Mutating an antibody Fv against a Clostridiaceae transglycosylase

Target, a Clostridiaceae transglycosylase or possibly one domain of it: MKVICDNCKREFEMSQDKLKEKYLGAMYTEVCYECPYCNQKHLVCVMNTKCRKLKRRIKIKSLRKFKNTNDMDKVLADKDIDNIQKEFKKEMNRINGK

Starting heavy and light variable domains: VH: EVKLHQSGAELVNPGASVKISCKAPGYTSKFQILEWVKQRPGHGLEWIGEIFVKRRPKNYNEKFKDKATFTADTSSNTAYMQLSSLTSDDSAVYYCAKPNNDYWGQGTTVTVSS VL: DIELTQSPSSMYASLGERVTITCKASQDGEEYPNWFQQKPGKSPKTLIYHGYKLNDGVPSRFSGSGSGQDYSLIISSLEFEDMGIYYCLQHDDPPPTFGGGTKLELK

Here is the predicted structure of the unmutated complex.
């Protein structure tokens, strides 16, 4: 994904591995990246404890889906993951104002 | 790097209100957060709550929901905590904090006279 | 609310000793506690966040460990400047709550 730094106006490639998660407060972390040219910090979002827990559950359930599962188990796992993803998006929108 | 500056000590009567100010360096992000902490001698630390200074909801410890009110003035880079209906249990040192940068205010001592 | 029980409430230790301060939660958690240091007459200072992550500018002799209900702050080699009161803070279940503190004094 390409982004333009609004500080130095340079374009650069943005990927998941460039995101940093930093302590922000008792319940919160911030997700950010830095422009490789001017080091300007760009905030992507904040995450609270609930969001971090939900993201962790999505990851765990997604990894377990690769185990020896039949088609019925795969459908049930996909529905469970989808429900957790909806809850995650709702809480992220609530705390980030979208 | 400018530290948080809190308003001075308060000596107040029971039932009154007090408003503690906390001036921070310029807020560089819409996700800036300030936290408020109470410390009484012999009682350790209590988390009162937090405010996202620019646009986010305030989060209160339920214990303090009817005691504390957070506001902020972004044009002056100042956050406020108002304590209402003061009792002797409210006598404490109150800190504002931005803990991720290890910025803490110097503390504001509130003394409620008996 | 989650209760945090810190042990010991106070202790004496010598320069260069390994110091361990414990924090026990009243329930299992998956978000691990923060640790703070407060020197006499000073504001608290964040040492560790999320159980094991060292805050910027904190000496590497500080570390955290633990999971479930049992957490520890470890000072690998005690320095004179490490005197003070240490607090843990849980943020696994709102509201965040502090432990009662551990006062660390030099022998």
């Amino acid at each position: 994904m390409k982004v333009i730094c609004d500080n130095c106006k340079r374009e650069f490639e943005m990927s998941q591995d460039k995101l940093k998660e930093k302590y922000l407060g008792a319940m919160y972390t911030e997700v950010c990246y830095e422009c490789p040219y001017c080091n300007q910090k760009h905030l992507v979002c904040v995450m609270n404890t609930k969001c971090r827990k939900l993201k962790r559950r999505i990851k765990i359930k997604s990894l377990r889906k690769f185990k020896n599962t039949n088609d019925m188990d795969k459908v049930l796992a996909d529905k469970d993951i989808d429900n957790i993803q909806k809850e995650f998006k709702k809480e992220m929108n609530r705390i980030n104002g979208k | 790097e400018v530290k948080l500056h809190q308003s001075g000590a308060e000596l107040v009567n029971p039932g009154a209100s007090v408003k503690i100010s906390c001036k921070a360096p310029g807020y560089t992000s819409k996700f800036q957060i300030l936290e408020w902490v109470k410390q009484r001698p012999g009682h350790g630390l209590e988390w009162i709550g937090e405010i996202f200074v620019k646009r986010r909801p305030k989060n209160y410890n339920e214990k303090f929901k009817d005691k504390a009110t957070f506001t902020a003035d972004t044009s002056s880079n100042t956050a406020y905590m108002q304590l209402s209906s003061l009792t002797s249990d409210d006598s404490a040192v109150y800190y504002c904090a931005k803990p991720n940068n290890d910025y803490w205010g110097q503390g504001t001592t509130v003394t409620v006279s008996s | 609310d989650i209760e945090l029980t810190q042990s010991p409430s106070s202790m004496y230790a010598s320069l260069g000793e390994r110091v361990t301060i414990t924090c026990k939660a009243s329930q299992d958690g998956e978000e691990y506690p923060n640790w703070f240091q407060q020197k006499p007459g000073k504001s608290p200072k964040t040492l560790i966040y999320h159980g094991y992550k060292l805050n910027d500018g904190v000496p590497s002799r500080f570390s955290g460990s633990g999971s479930g209900q049992d957490y520890s702050l470890i000072i690998s080699s005690l320095e004179f400047e490490d005197m003070g009161i240490y607090y843990c803070l849980q943020h696994d279940d709102p509201p965040p709550t502090f432990g009662g503190g551990t006062k660390l004094e030099l022998k």

Numbering is sequential along each chain. The site centres on the target's Y23 to Y28, where the loop residues A26 and M27 link two strands. The heavy chain also covers a hydrophobic patch around target L43 and V46, while the light chain faces a helix bearing R52, K53 and R56.

All structures and outcomes here come from computation, not measurement. Each trial is compared with the working design, initially the starting Fv, and its mutations are kept only if they improve the prediction.

Trial 1 makes light E30D + D92R. Light E30 forms a salt bridge with target R56, and light D92 forms one with target K53. Predicted affinity falls relative to the working design. No reliable pose emerges, so contacts cannot explain this, though shortening one acid and reversing another's charge plausibly suits a basic helix poorly.

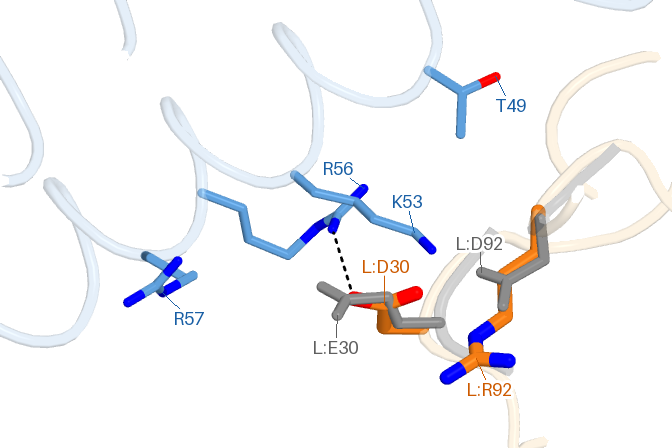
Light E30D + D92R near target K53 and R56, with old side chains gray, new ones orange and target residues blue. Dashes in these pictures mark polar contacts in a single prediction; a bond that most other predictions lack is treated as absent in the text.

Trial 2 pairs heavy F31W + light E31T. The phenylalanine rests on target L43, C45 and V46, and the glutamate pairs with target R52 and R56. We'd expect weaker binding than the working design's. Tryptophan reaches target I95 and N96, but threonine only grazes R52. The lost salt bridges may outweigh the extra packing.

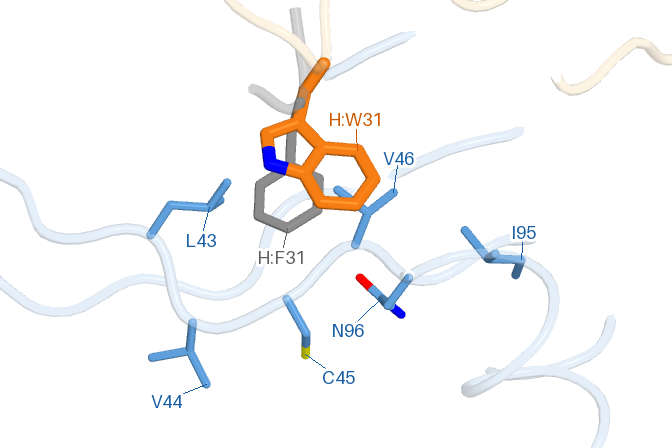
Heavy F31W with target L43, V46, I95 and N96.

Trial 3 tests heavy F31Y + P99I. Heavy F31 lies on the hydrophobic patch, while P99 has no lasting target contact. This variant is predicted to associate more readily and becomes the working design. Tyrosine keeps target L43 and V46 and hydrogen-bonds to the N96 backbone, while isoleucine brushes G25 and A26. Heavy R55, N100 and N101 also gain hydrogen bonds to target backbone, so the benefit may be distributed.

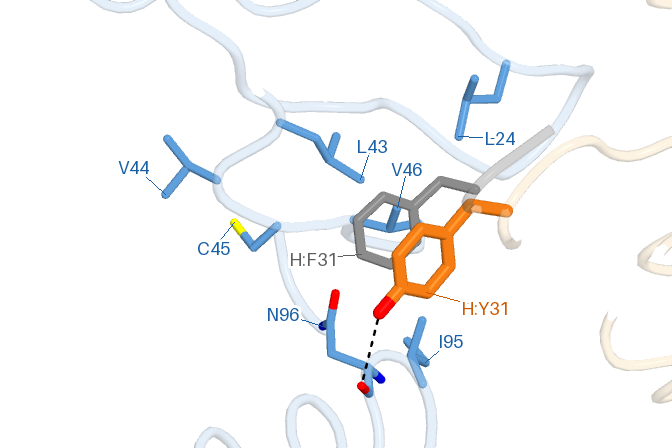
Heavy F31Y with target L43, V46 and N96.

Trial 4 introduces light E30Y + P94E. Light E30 now pairs with target R56 and R57, and P94 sits against target M27. With these mutations, the modelled interaction weakens. Light E94 still meets M27, but tyrosine merely packs on R56, and light E31 and D92 each lose a salt bridge. Disrupted charge pairing is the likely cost.

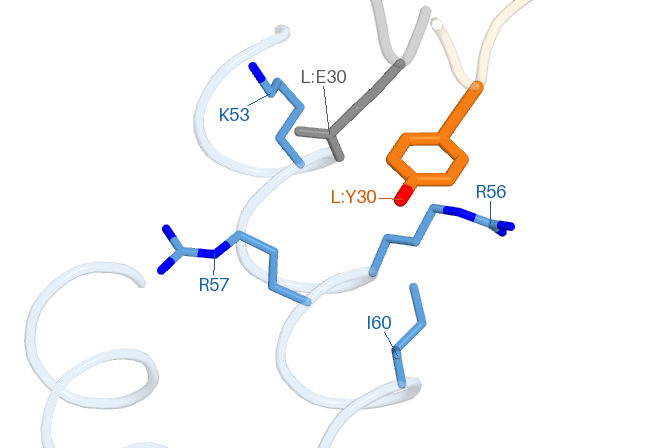
Light E30Y with target K53, R56 and R57.

Trial 5 makes heavy Y31R + N100T. Besides packing, the tyrosine hydrogen-bonds to the backbone of target N96, and the asparagine to that of G25. Predicted engagement of the target is about unchanged, so neither mutation is kept. Both replacements preserve those bonds, and arginine still covers target L43 and V46. A long side chain with a hydrogen-bond donor can apparently stand in for tyrosine.

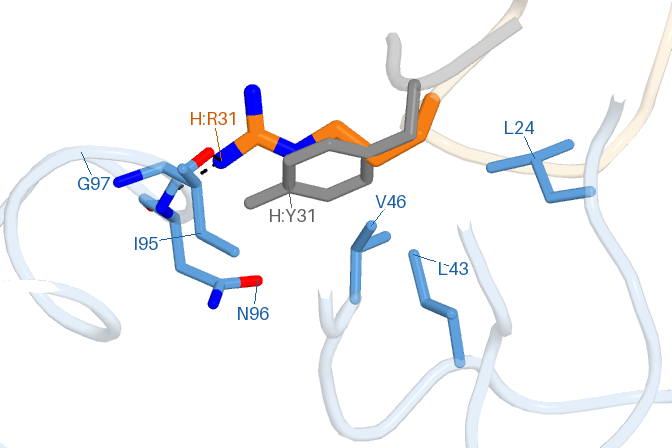
Heavy Y31R with target L43, V46 and N96.

Trial 6 combines heavy F52I + light Y49I, replacing rings that lean on target Y28 and Y23, respectively. Predicted affinity stays roughly level, and the working design stands. Heavy I52 hardly reaches Y28, but light I49 holds on to Y23, which gains a hydrogen bond from light N34. Neither ring seems essential in this setting.

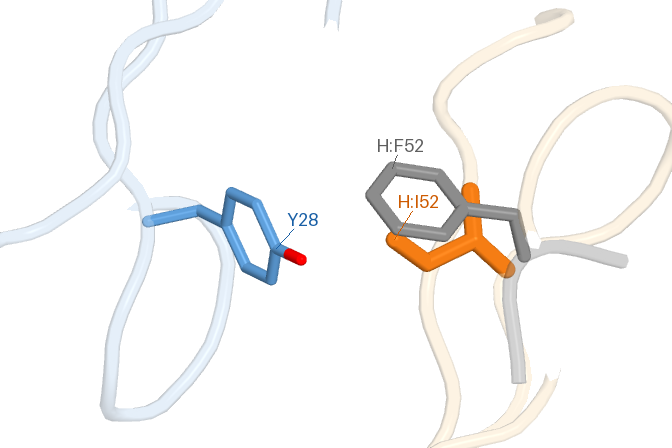
Heavy F52I with target Y28.

Trial 7 tests heavy P57D + light P94E. Heavy P57 makes no steady contact, and light P94 touches target M27. We'd expect stronger binding, and both mutations enter the working design. The contacts explain little: aspartate finds no steady partner here and glutamate only skims M27, although light E31 gains packing on target R52. Added negative charge or freer loops might help.

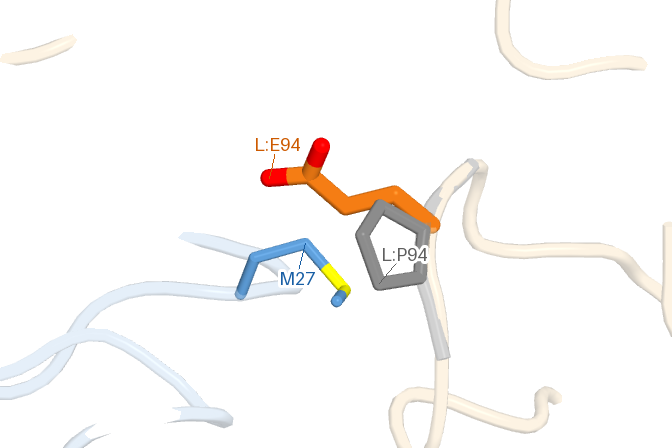
Light P94E with target M27.

Trial 8 makes heavy I99F + N100D. The isoleucine brushes target G25 and A26, while the asparagine touches Y23 and bonds to the G25 backbone. The variant is predicted to associate more readily, and both mutations carry forward. Phenylalanine spreads across target Y23, G25 and A26, and aspartate packs on L24 without the backbone bond. A flat ring may suit the surface left open by glycine and alanine, though either mutation could contribute.

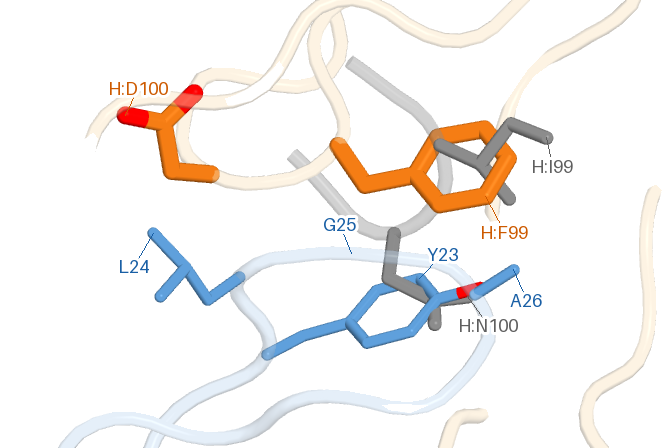
Heavy I99F + N100D with target Y23 to A26, the old binder laid onto the new pose.

Trial 9 pairs heavy F99I + light H91V. The phenylalanine covers target Y23, G25 and A26, while the histidine touches M27 and bonds through its backbone to T49. Once both are replaced, the modelled interaction weakens sharply. Valine keeps the T49 bond and moves to A26, but isoleucine has no steady contact, and heavy Y31 loses target N96. Removing both rings probably leaves the centre poorly filled.

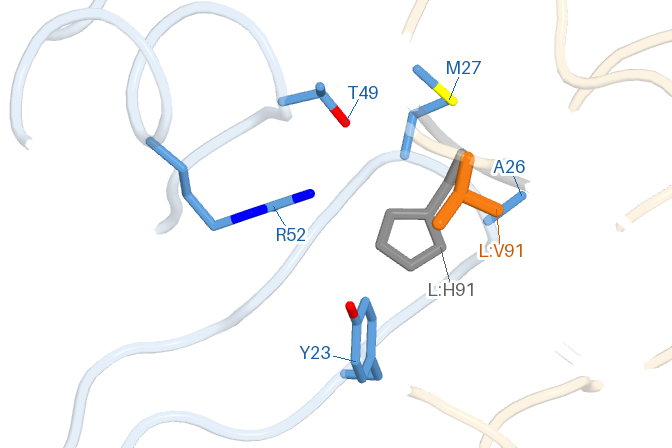
Light H91V with target A26, M27 and T49.

Trial 10 introduces heavy Y31L + F99H, replacing the hydrogen-bond partner of target N96 and the ring over G25. Predicted engagement wanes. Leucine retains the packing but not the bond. Histidine trades target A26 for L24, and heavy D100 comes close to the like-charged target E30. Both the missing bond and this repulsion could matter.

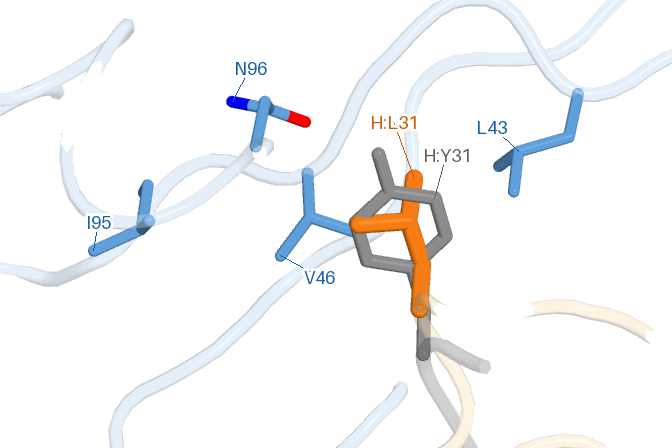
Heavy Y31L with target L43, V46 and N96.

Trial 11 makes heavy Y31E + light H91R. The tyrosine spans target L43, V46 and N96, and the histidine meets M27 and T49. Predicted affinity falls. The pose shifts, with glutamate touching only L43 and arginine turning to target Y23, G25 and A26. Heavy F99 loses Y23 and G25, suggesting that arginine competes for its surface, while an acid probably suits the hydrophobic patch poorly.

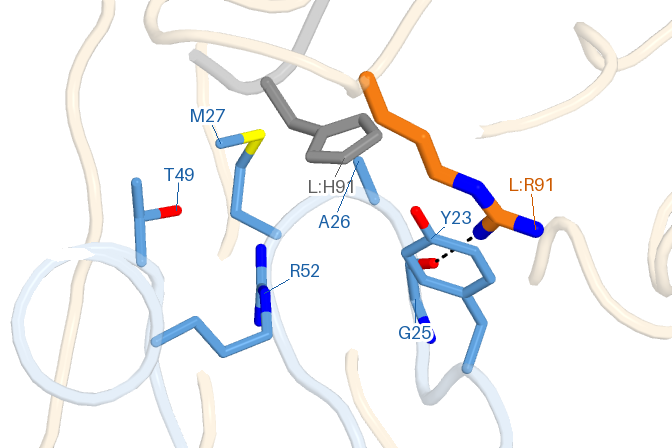
Light H91R with target Y23, G25, A26 and M27.

Trial 12 tests light D92R + E94L. The aspartate holds target K53 by a salt bridge and a backbone hydrogen bond, while the glutamate skims M27. We'd expect weaker binding than the working design's. Leucine packs on M27, but arginine loses both links and places a positive charge beside K53. That repulsion is the likelier cause, consistent with trial 1.

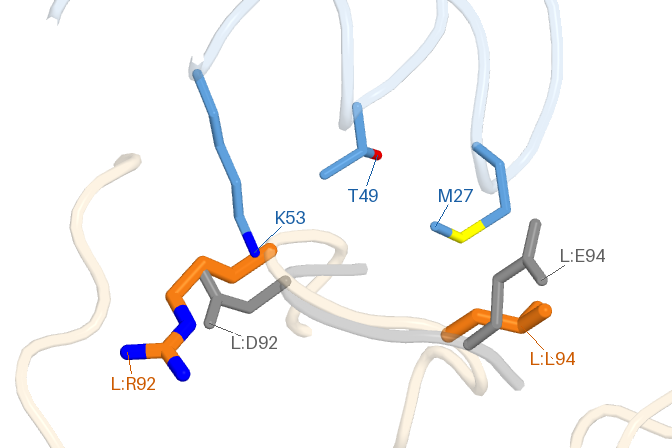
Light D92R + E94L with target M27, T49 and K53.

Trial 13 combines heavy Y31S + F99W, at the positions covering target L43, V46 and N96 and target Y23, G25 and A26, respectively. The variant is predicted to associate less readily. Serine touches only target L24, and tryptophan only A26. Serine seems too short to span its patch, and the larger ring may be unable to sit as phenylalanine does.

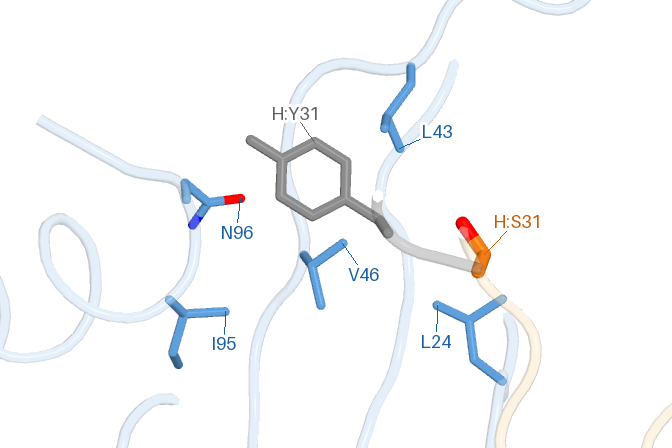
Heavy Y31S with target L24, L43, V46 and N96.

Trial 14 pairs heavy F52I + light H91T. The phenylalanine packs on target Y28, and the histidine contacts M27 and T49. With these mutations, the modelled interaction weakens. Isoleucine still reaches Y28, but threonine moves to target Y23 and A26, its backbone bond switching to R52. Heavy Y31 loses target N96, and F99 loses G25. Since F52I was tolerated in trial 6, H91T is the stronger suspect, though the background differs.

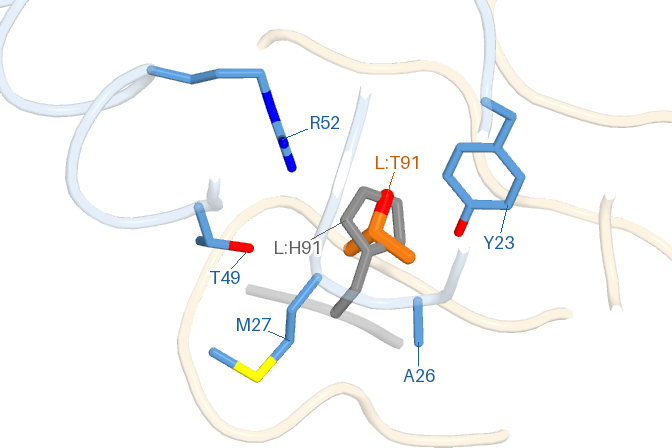
Light H91T with target Y23, A26, T49 and R52.

Trial 15 makes heavy D100N + light D93E. The heavy aspartate packs on target L24, and the light one grazes M27. Predicted engagement wanes. Asparagine touches target Y23 and L24, and glutamate brushes M27 and K53, so local contacts offer little explanation. Farther away, heavy Y31 and N59 lose their hydrogen bonds to target N96 and Y28, which may contribute.

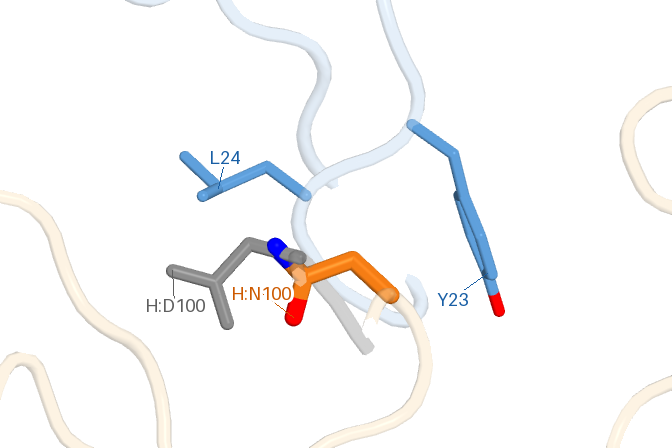
Heavy D100N with target Y23 and L24.

The best design overall comes from trial 8 and carries heavy F31Y + P57D + P99F + N100D + light P94E. It is predicted to bind far better than the start, with a confidently modelled interface in which heavy D57 now forms a salt bridge with target K98.

Final sequences: VH: EVKLHQSGAELVNPGASVKISCKAPGYTSKYQILEWVKQRPGHGLEWIGEIFVKRRDKNYNEKFKDKATFTADTSSNTAYMQLSSLTSDDSAVYYCAKFDNDYWGQGTTVTVSS VL: DIELTQSPSSMYASLGERVTITCKASQDGEEYPNWFQQKPGKSPKTLIYHGYKLNDGVPSRFSGSGSGQDYSLIISSLEFEDMGIYYCLQHDDEPPTFGGGTKLELK

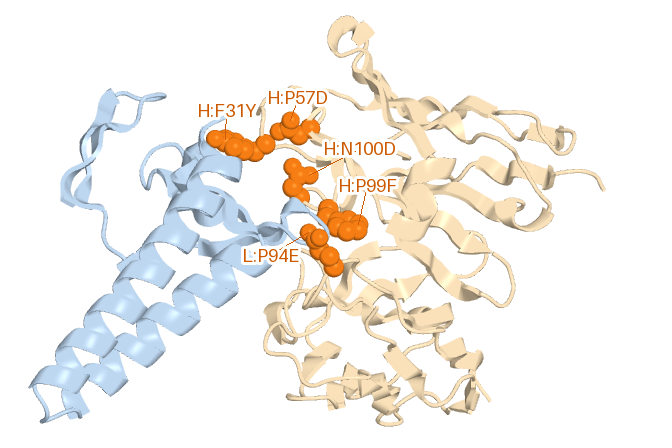
The final complex, with the target pale blue, the binder pale orange and side chains that differ from the start as orange spheres.

Because mutations came in pairs, the preferences at single positions remain inferences. At heavy 31, the predictions favor a side chain that covers target L43 and V46 and hydrogen-bonds to the N96 backbone, as tyrosine and arginine do, over leucine, serine or glutamate. At heavy 99 they favor phenylalanine across target Y23, G25 and A26, over isoleucine, histidine or tryptophan, with aspartate beside it at heavy 100. Light 91 is best left as histidine, since every variant replacing it rearranges the contacts and is predicted to bind more weakly.

Facing the target's basic helix, the predictions favor keeping light E30, E31 and D92 as partners for R52, K53 and R56. The acids at heavy 57 and light 94 are also worth keeping, although their separate contributions are unclear. Above all, the predictions argue against stripping acids from the face that meets this helix, placing a positive charge beside target K53, or giving up heavy F99 and light H91 together.